# Nanobody mutations against a nuclear transport factor 2 family protein

The target was a nuclear transport factor 2 family protein from leotiomyceta.

Target sequence: MSSSDGLVPVIIYLVGQSRVNDVVLADENTESFEHLAASFYSTLRPKIPEFFLEQGERTITQMWVEWDRGSADLLPQETEIVEGNFRAVLRILALRRGVDMIRVWLNEIE

Starting nanobody, numbered sequentially: QVQLQESGGGLVQPGGSLRLSCAASGFTLSDYNLYWVRQAPEKGLEWVSTIYKRTGKIYYKDSVKGRFTVSRDNAKNTLYLQMNSLKPEDAAQYYCAAQKDTSNLEFDYRGQGTQVTVSS

Modelled complex:
């Protein structure tokens, strides 16, 4: 069964903070890695304590899929999502019905 | 054993000054981003100041700029907060905290705090 709207349910979470997570509908037709990352940040933003944003808003700089693999799967343990592969990654996530997770990292500040 | 220990709090009149110290043991302060945070009764944690490990740049909450000064003595492994022109709204339990990476939204270490009371 294919998605008629290209939306993929997926769990995303901020590395090091299990309570900063949500379920998103990732759009397979998003324009770029940056647009995808911005949509994920927008979803997570309400759960980020304001304390950590006193010096400005953040951006997501890395995204990695953590594949929910069994011993028979040929998938790697994880895959970094980049501009060159994000459509293929979203397609695989859709075929796997959102059982995998995406880990995200925020920019460091200085 | 890793520890942050704050000291120097006390009772002061409005307009007065205090100098807080935060001594670290078990780790090197200069390897961490360092924070001063505070908490008034029945309120959440409030950010006061940060010094970033990589650049050494120091940032302050707007309401304390010009009155508070952060410094660090690496030889003593101690962080300081000089608080001048204290106001009643500055009264709080003050904590220092250390964080290895700002991409994490947690402190690796935080002390037990020292109380600052401002009253006439």

Every structure, and every gain or loss in binding, was computed rather than measured.

## CDR2, CDR3 and the target's acidic tail

The first mutant carried Tyr52→Ser and Asp101→Tyr. Binder Tyr52 had touched target Gln55, Ile109 and Glu110, while Asp101 sat near target Glu108. The binding prediction was a gain, and this mutant became the reference. Ser52 hydrogen-bonded to the backbone of target Glu110, and Tyr101 only grazed Glu108. Relief of repulsion between the two acids may have helped.

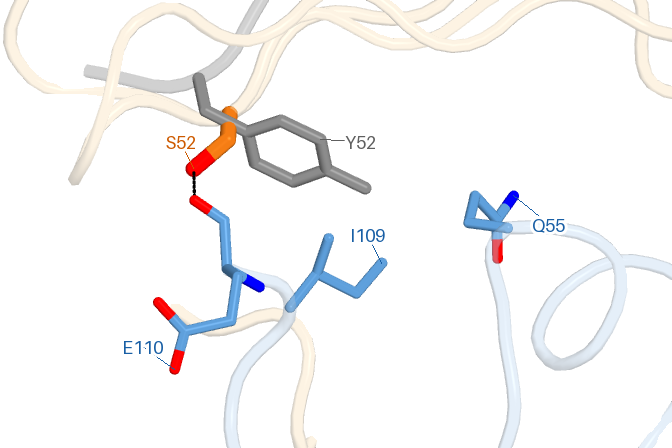
Tyr52→Ser beside target Gln55, Ile109 and Glu110, with the old side chain gray, the new one orange and target residues blue. Each close-up shows one of several predicted models, with close polar atoms joined by dashes; the text counts only contacts that most of the models share.

Thr50→His and Leu105→Trp changed a threonine that brushed target Gln55 and a leucine nestled among target Leu14, Val20, Ile48 and Phe52. Next to the reference, the mutant was predicted to bind far worse. No reliable pose emerged, perhaps because tryptophan was too large for that hydrophobic pocket.

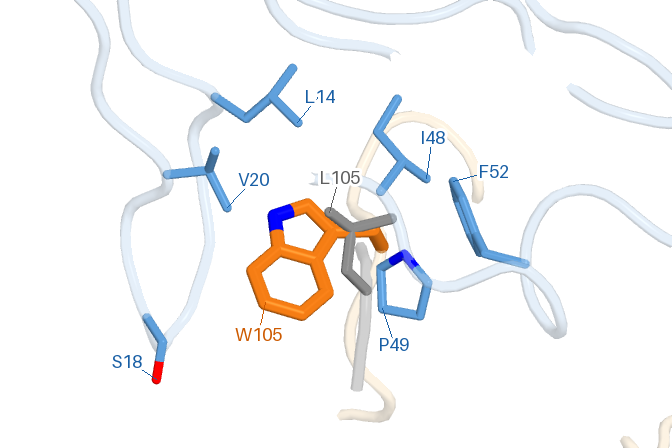
Leu105→Trp among target Leu14, Val20, Ile48 and Phe52.

Tyr101→Asp, Ser103→Asp and Leu105→Lys altered the same leucine, the tyrosine near target Glu108, and a serine hydrogen-bonded to that glutamate. They produced much looser predicted binding, with no dependable placement. Burying lysine in an oily pocket and putting acids beside a glutamate were both plausible costs.

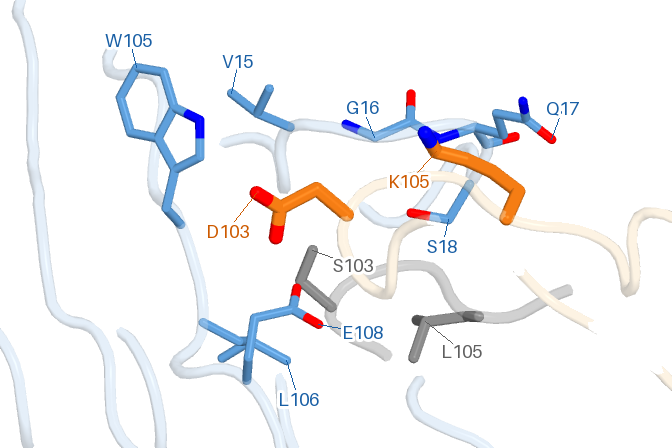
Leu105→Lys and Ser103→Asp, overlaid on the reference pose near target Gln17, Trp105, Leu106 and Glu108.

Tyr35→Val, Arg54→Val and Thr102→Tyr came next. Binder Tyr35 had made only faint contacts, Arg54 formed a salt bridge with target Glu110, and Thr102 hydrogen-bonded to target Arg58, Glu108 and Ile109. The mutant was expected to stick far less well than the reference. Its pose was uncertain, but valine could not keep the salt bridge, and tyrosine probably fitted the threonine's site poorly.

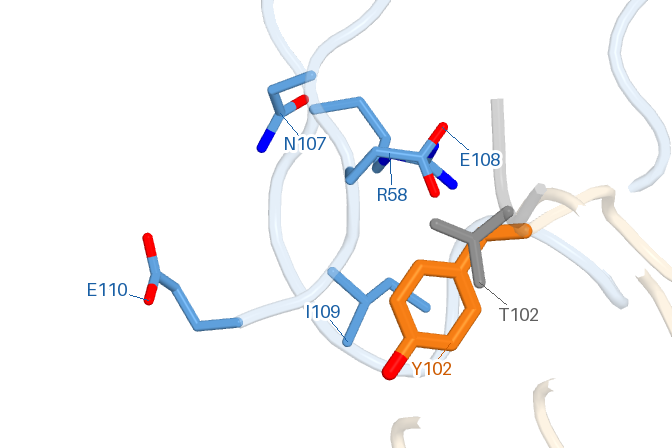
Thr102→Tyr, overlaid on the reference pose near target Arg58, Glu108 and Ile109.

Ser52→Phe, Gln99→Glu and Asn104→Phe replaced residues that had, respectively, bonded to target Glu110, skimmed Phe52 and rested on Gly16. The computed result was a large loss, and the complex could not be modelled with confidence. Crowding by the new rings or the added negative charge might have been responsible.

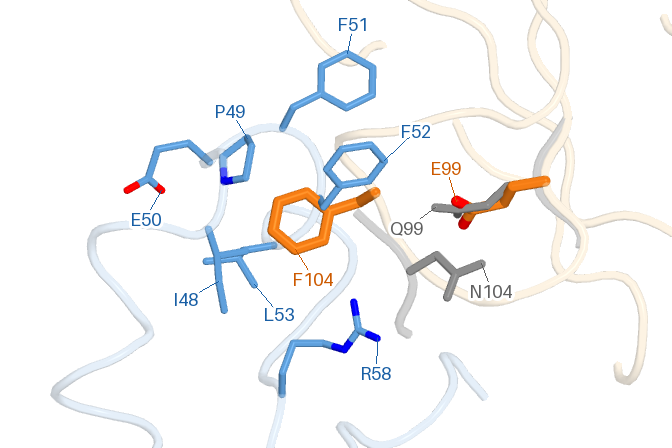
Asn104→Phe and Gln99→Glu, overlaid on the reference pose near target Ile48, Phe51, Phe52 and Arg58.

Tyr35→Asp and Tyr101→Phe changed two lightly engaged tyrosines, the first near target Phe51, Gln55 and Ile109, the second near Glu108. Compared with the reference, the mutant was predicted to bind far worse, and it had no convincing pose. The faint original contacts did not explain so large an effect.

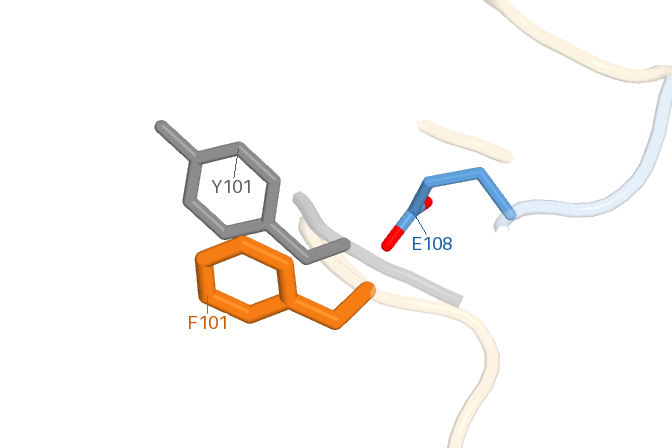
Tyr101→Phe beside target Glu108.

## The target's Gln17 loop and the surface around Phe51

Asn104→Ser was paired with Phe107→Ile. Binder Asn104 had lain against target Gly16, and Phe107 against target Phe51 and Phe52. The pair produced much tighter predicted binding and was carried forward in the new reference.

Ser104 now touched target Val15 and Trp105. Ile107 still reached both phenylalanines, and its backbone hydrogen-bonded to target Gln17. Binder Ser103 gained a backbone-to-backbone bond with target Leu106 while losing its backbone bond to Glu108. The smaller side chains may have let CDR3 settle closer, although neither mutation was tested alone.

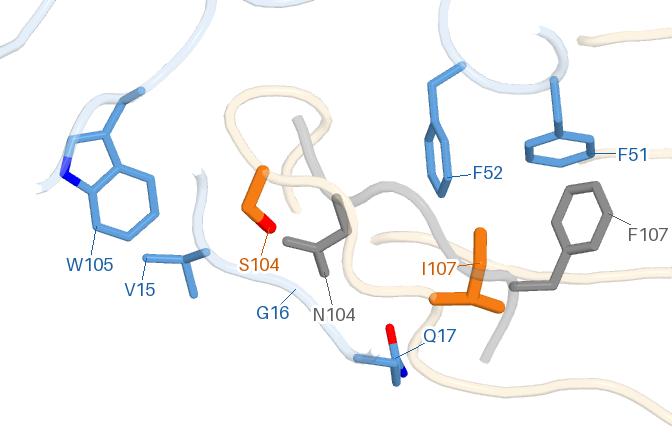
Asn104→Ser and Phe107→Ile with target Val15, Gln17, Phe51, Phe52 and Trp105.

Thr50→Ser and Tyr59→Gln altered two residues resting on target Gln55, the threonine also hydrogen-bonding to it. This binder was expected to hold far less well than the reference. Neither replacement kept a steady contact, and binder Trp47 lost its packing against target Glu54 and Gln55. The threonine methyl and tyrosine ring may together have supported this patch.

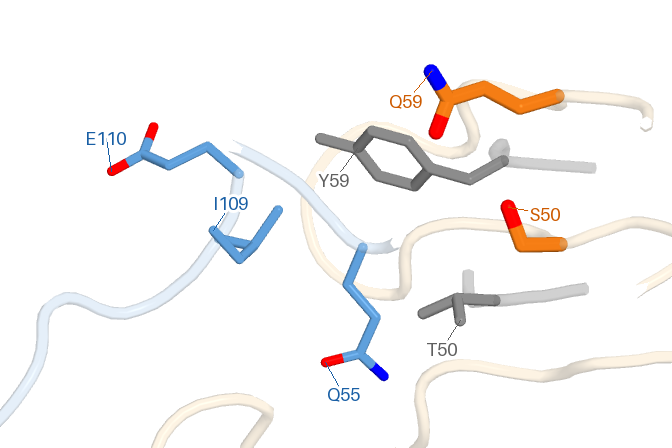
Tyr59→Gln and Thr50→Ser near target Gln55, Ile109 and Glu110.

Thr50→Asn and Glu106→Ser changed that same threonine and a glutamate lying against target Gln17. The prediction was a large loss in binding, without a trustworthy pose. Asparagine may have lacked the shape to pair with Gln55, and serine offered Gln17 less surface.

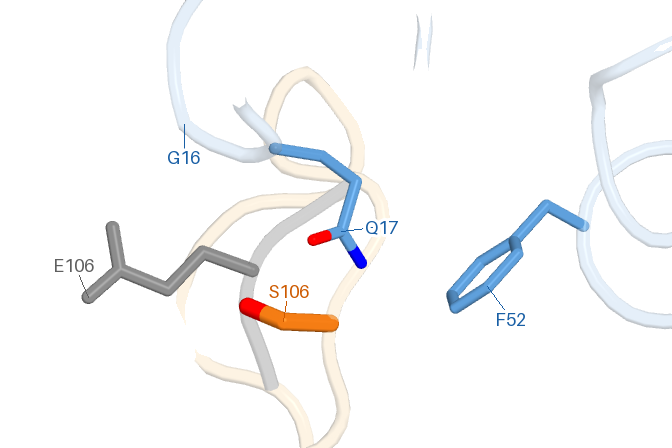
Glu106→Ser near target Gly16, Gln17 and Phe52.

Tyr35→Pro and Ile107→Val replaced two residues touching target Phe51, with the isoleucine also reaching Phe52 and Gln17. Next to the reference, modelled binding was far worse. The nanobody shifted, both new residues merely brushed target Gln17, and framework Val37 and Trp47 left target Phe51. Proline, which lacks a backbone NH, may have distorted the strand supporting this face.

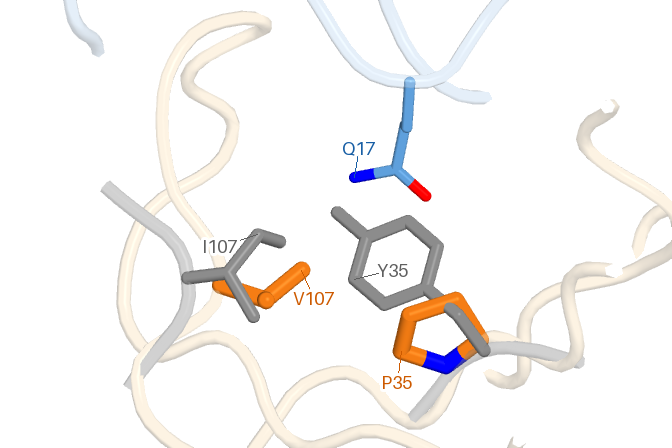
Ile107→Val and Tyr35→Pro near target Gln17, with the reference binder overlaid on the new pose.

## The hydrophobic pocket and its polar neighbours

Thr102→Pro and Leu105→Phe changed the threonine bonded to target Arg58, Glu108 and Ile109, and the leucine in the pocket. They gave much looser computed binding than the reference. Pro102 touched the target's tail but made none of those hydrogen bonds. Phe105 still met target Leu14, Ile48 and Phe52, but lost Val20 and a backbone bond to Val15. Nonpolar contact apparently could not replace the lost bonds.

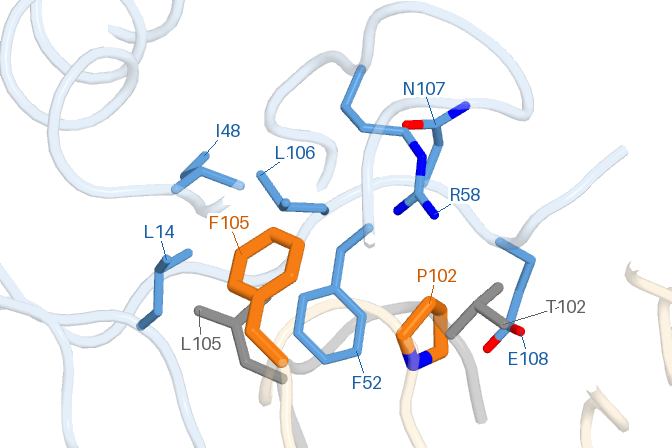
Leu105→Phe and Thr102→Pro with target Leu14, Ile48, Phe52, Arg58 and Glu108.

Thr50→Asn, Lys57→Arg and Ile107→Met were combined. The threonine had bonded to target Gln55, the lysine grazed Glu110, and the isoleucine met Gln17, Phe51 and Phe52. The mutant was predicted to stick far worse than the reference and could not be placed reliably. Asn50 had now appeared in two large losses, which made it a suspect without isolating it.

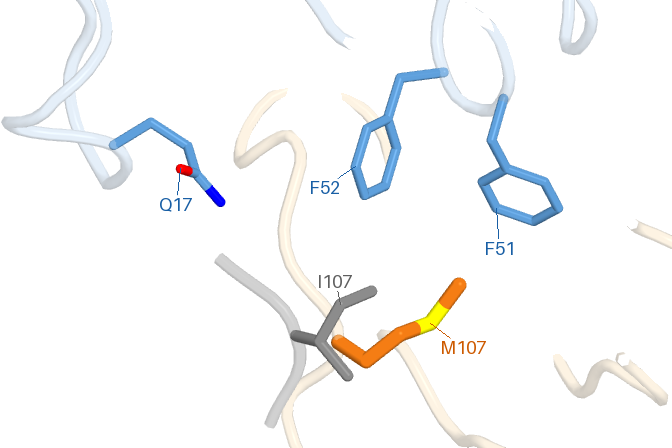
Ile107→Met near target Gln17, Phe51 and Phe52.

Ser52→Lys and Thr102→Asp put charges at two positions hydrogen-bonded to the target's tail. The computed outcome was a large loss. Asp102 formed a salt bridge with target Arg58, and Lys52 bonded to the backbone of target Ile109. However, position 102 lost its bonds to target Glu108, and binder Thr50 left target Gln55. The new charge pair seemingly did not repay that disruption.

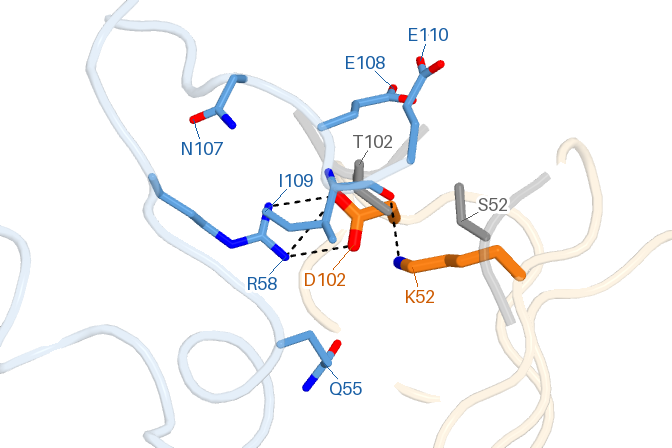
Thr102→Asp and Ser52→Lys with target Gln55, Arg58, Glu108, Ile109 and Glu110.

Thr55→Ser, Tyr101→Gly and Ser104→Phe followed. Binder Thr55 had bonded to the backbone of target Glu110, Tyr101 skimmed target Glu108, and Ser104 touched target Val15 and Trp105. Against the reference, predicted binding was far worse, with no clear pose. Phenylalanine had again accompanied a loss at 104, suggesting limited room for a ring, though glycine could also have loosened the loop.

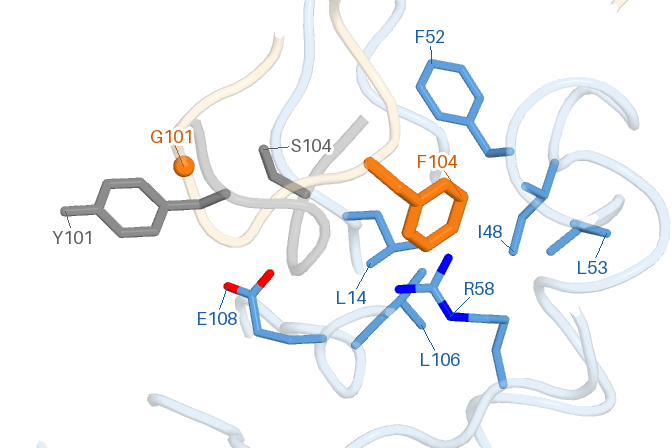
Ser104→Phe and Tyr101→Gly, overlaid on the reference pose near target Leu14, Ile48, Phe52, Leu106 and Glu108.

## Contacts around target Glu110, Gly16 and Gln17

Ser52→Val, Arg54→Lys and Glu106→Tyr changed two partners of target Glu110 and the glutamate resting on target Gln17. Together they produced tighter predicted binding, and this mutant became the reference.

Val52 traded a hydrogen bond for packing against target Ile109 and Glu110. Lys54 kept the salt bridge, and binder Tyr59 gained a bond to the Glu110 backbone. Tyr106 covered target Gly16 as well as Gln17. Broader packing in both places, with the charge pair preserved, was a likely explanation.

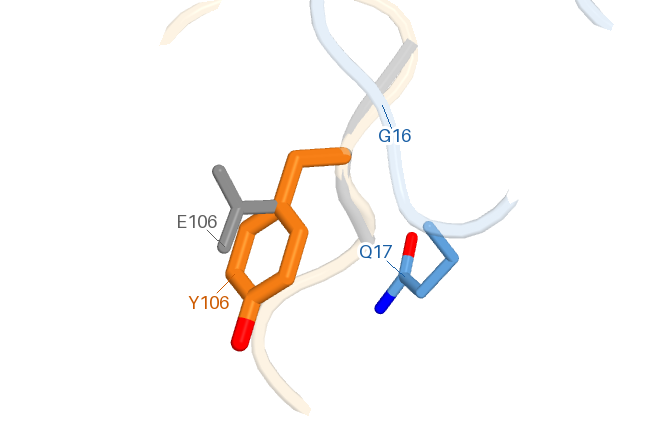
Glu106→Tyr beside target Gly16 and Gln17.

Gln99→Tyr and Tyr106→Ser replaced a glutamine that brushed target Phe52 and the ring covering Gly16 and Gln17. The mutant was expected to stick far less well than the reference. Tyr99 found no steady partner, and Ser106 reached only target Gln17. Binder Ile107 also moved from target Phe52 to Phe51. Reduced coverage of the target loop probably contributed.

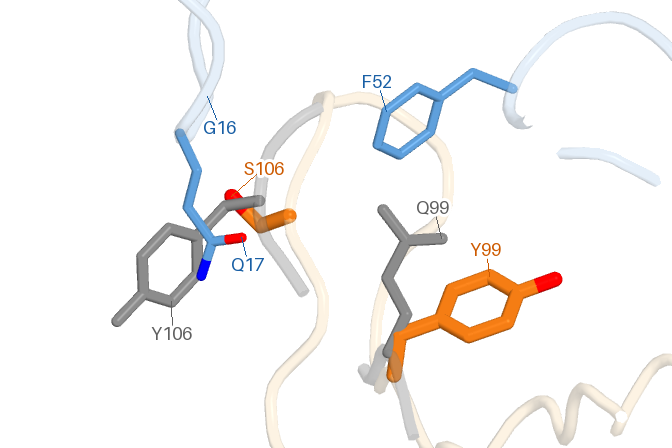
Tyr106→Ser and Gln99→Tyr near target Gly16, Gln17 and Phe52.

Tyr101→Arg, Ser104→Ile and Leu105→Ile altered residues lying, respectively, near target Glu108, against Val15 and Trp105, and in the pocket. The binding prediction was a loss. Arg101 formed no salt bridge, and Ile104 kept the serine's partners. Ile105 gained a backbone bond with target Gln17 but lost Ile48, suggesting that leucine's shape filled the pocket better.

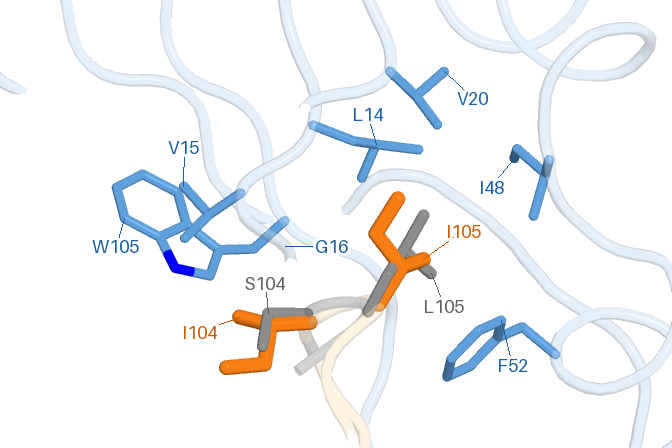
Leu105→Ile and Ser104→Ile with target Leu14, Val15, Val20, Ile48, Phe52 and Trp105.

Thr50→Ile, Thr102→Glu and Tyr106→Ser changed the threonines bonded to target Gln55 and to the tail, plus the ring over Gly16 and Gln17. Relative to the reference, modelled binding was far worse, and the pose was unresolved. Isoleucine lacked a hydroxyl for Gln55, and the new glutamate may have been repelled by target Glu108.

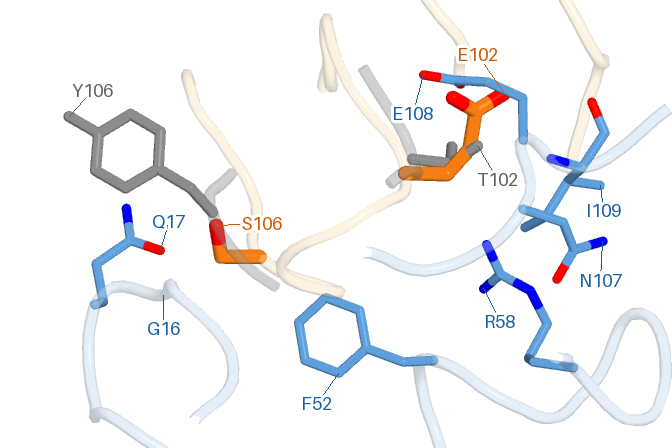
Thr102→Glu and Tyr106→Ser, overlaid on the reference pose near target Gly16, Gln17, Arg58, Glu108 and Ile109.

Thr102→Ser, Tyr106→Glu and Ile107→Leu changed the tail-binding threonine, the same ring, and the isoleucine meeting target Gln17 and Phe52. They produced looser predicted binding than the reference. Ser102 kept the threonine's contacts, whereas Glu106 and Leu107 made only glancing ones. The cost therefore probably lay at positions 106 and 107.

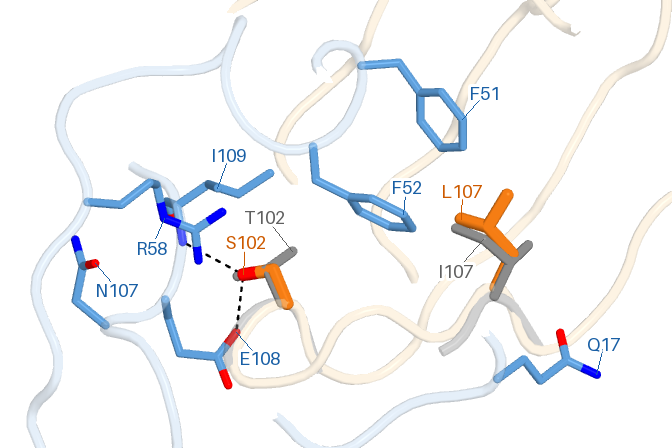
Thr102→Ser and Ile107→Leu with target Gln17, Phe51, Phe52, Arg58, Glu108 and Ile109.

## The whole interface

The best design carried Tyr52→Val, Arg54→Lys, Asp101→Tyr, Asn104→Ser, Glu106→Tyr and Phe107→Ile relative to the start. It was predicted to bind far better than the starting nanobody, with a confidently modelled interface.

Final sequence: QVQLQESGGGLVQPGGSLRLSCAASGFTLSDYNLYWVRQAPEKGLEWVSTIVKKTGKIYYKDSVKGRFTVSRDNAKNTLYLQMNSLKPEDAAQYYCAAQKYTSSLYIDYRGQGTQVTVSS

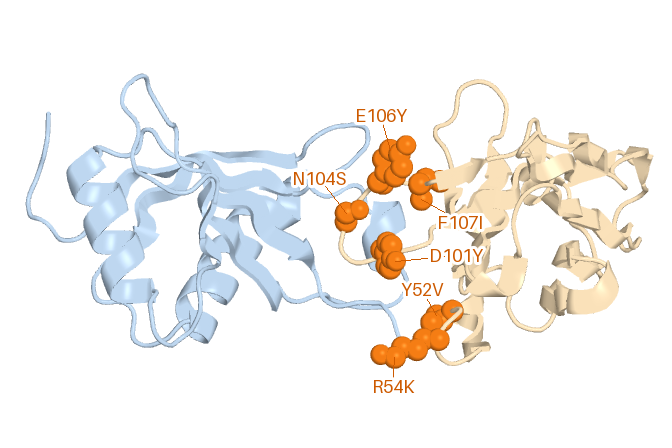
The final complex, with the target pale blue, the binder pale orange and side chains differing from the start as orange spheres.

Because mutations came in groups, the preferences at single positions remained inferences. In CDR3, the predictions favored Leu105 in the pocket formed by target Leu14, Val20, Ile48 and Phe52. Before it, small hydroxyl-bearing residues suited positions 102 to 104, which bonded to target Arg58, Leu106, Glu108 and Ile109 and lay against Val15 and Trp105. After it, the predictions favored tyrosine at 106 over target Gly16 and Gln17, and isoleucine at 107 against target Phe52.

Elsewhere they favored keeping binder Tyr35, Val37 and Trp47 around target Phe51, and binder Thr50 and Tyr59 at target Gln55. The target's tail was best matched by a compact residue at 52 and a positive one at 54. Changes to avoid, on these predictions, were acids at 101 to 103, phenylalanine at 104, aromatic or charged replacements for Leu105, serine at 106, proline at 35 or 102, and substitutions of Thr50.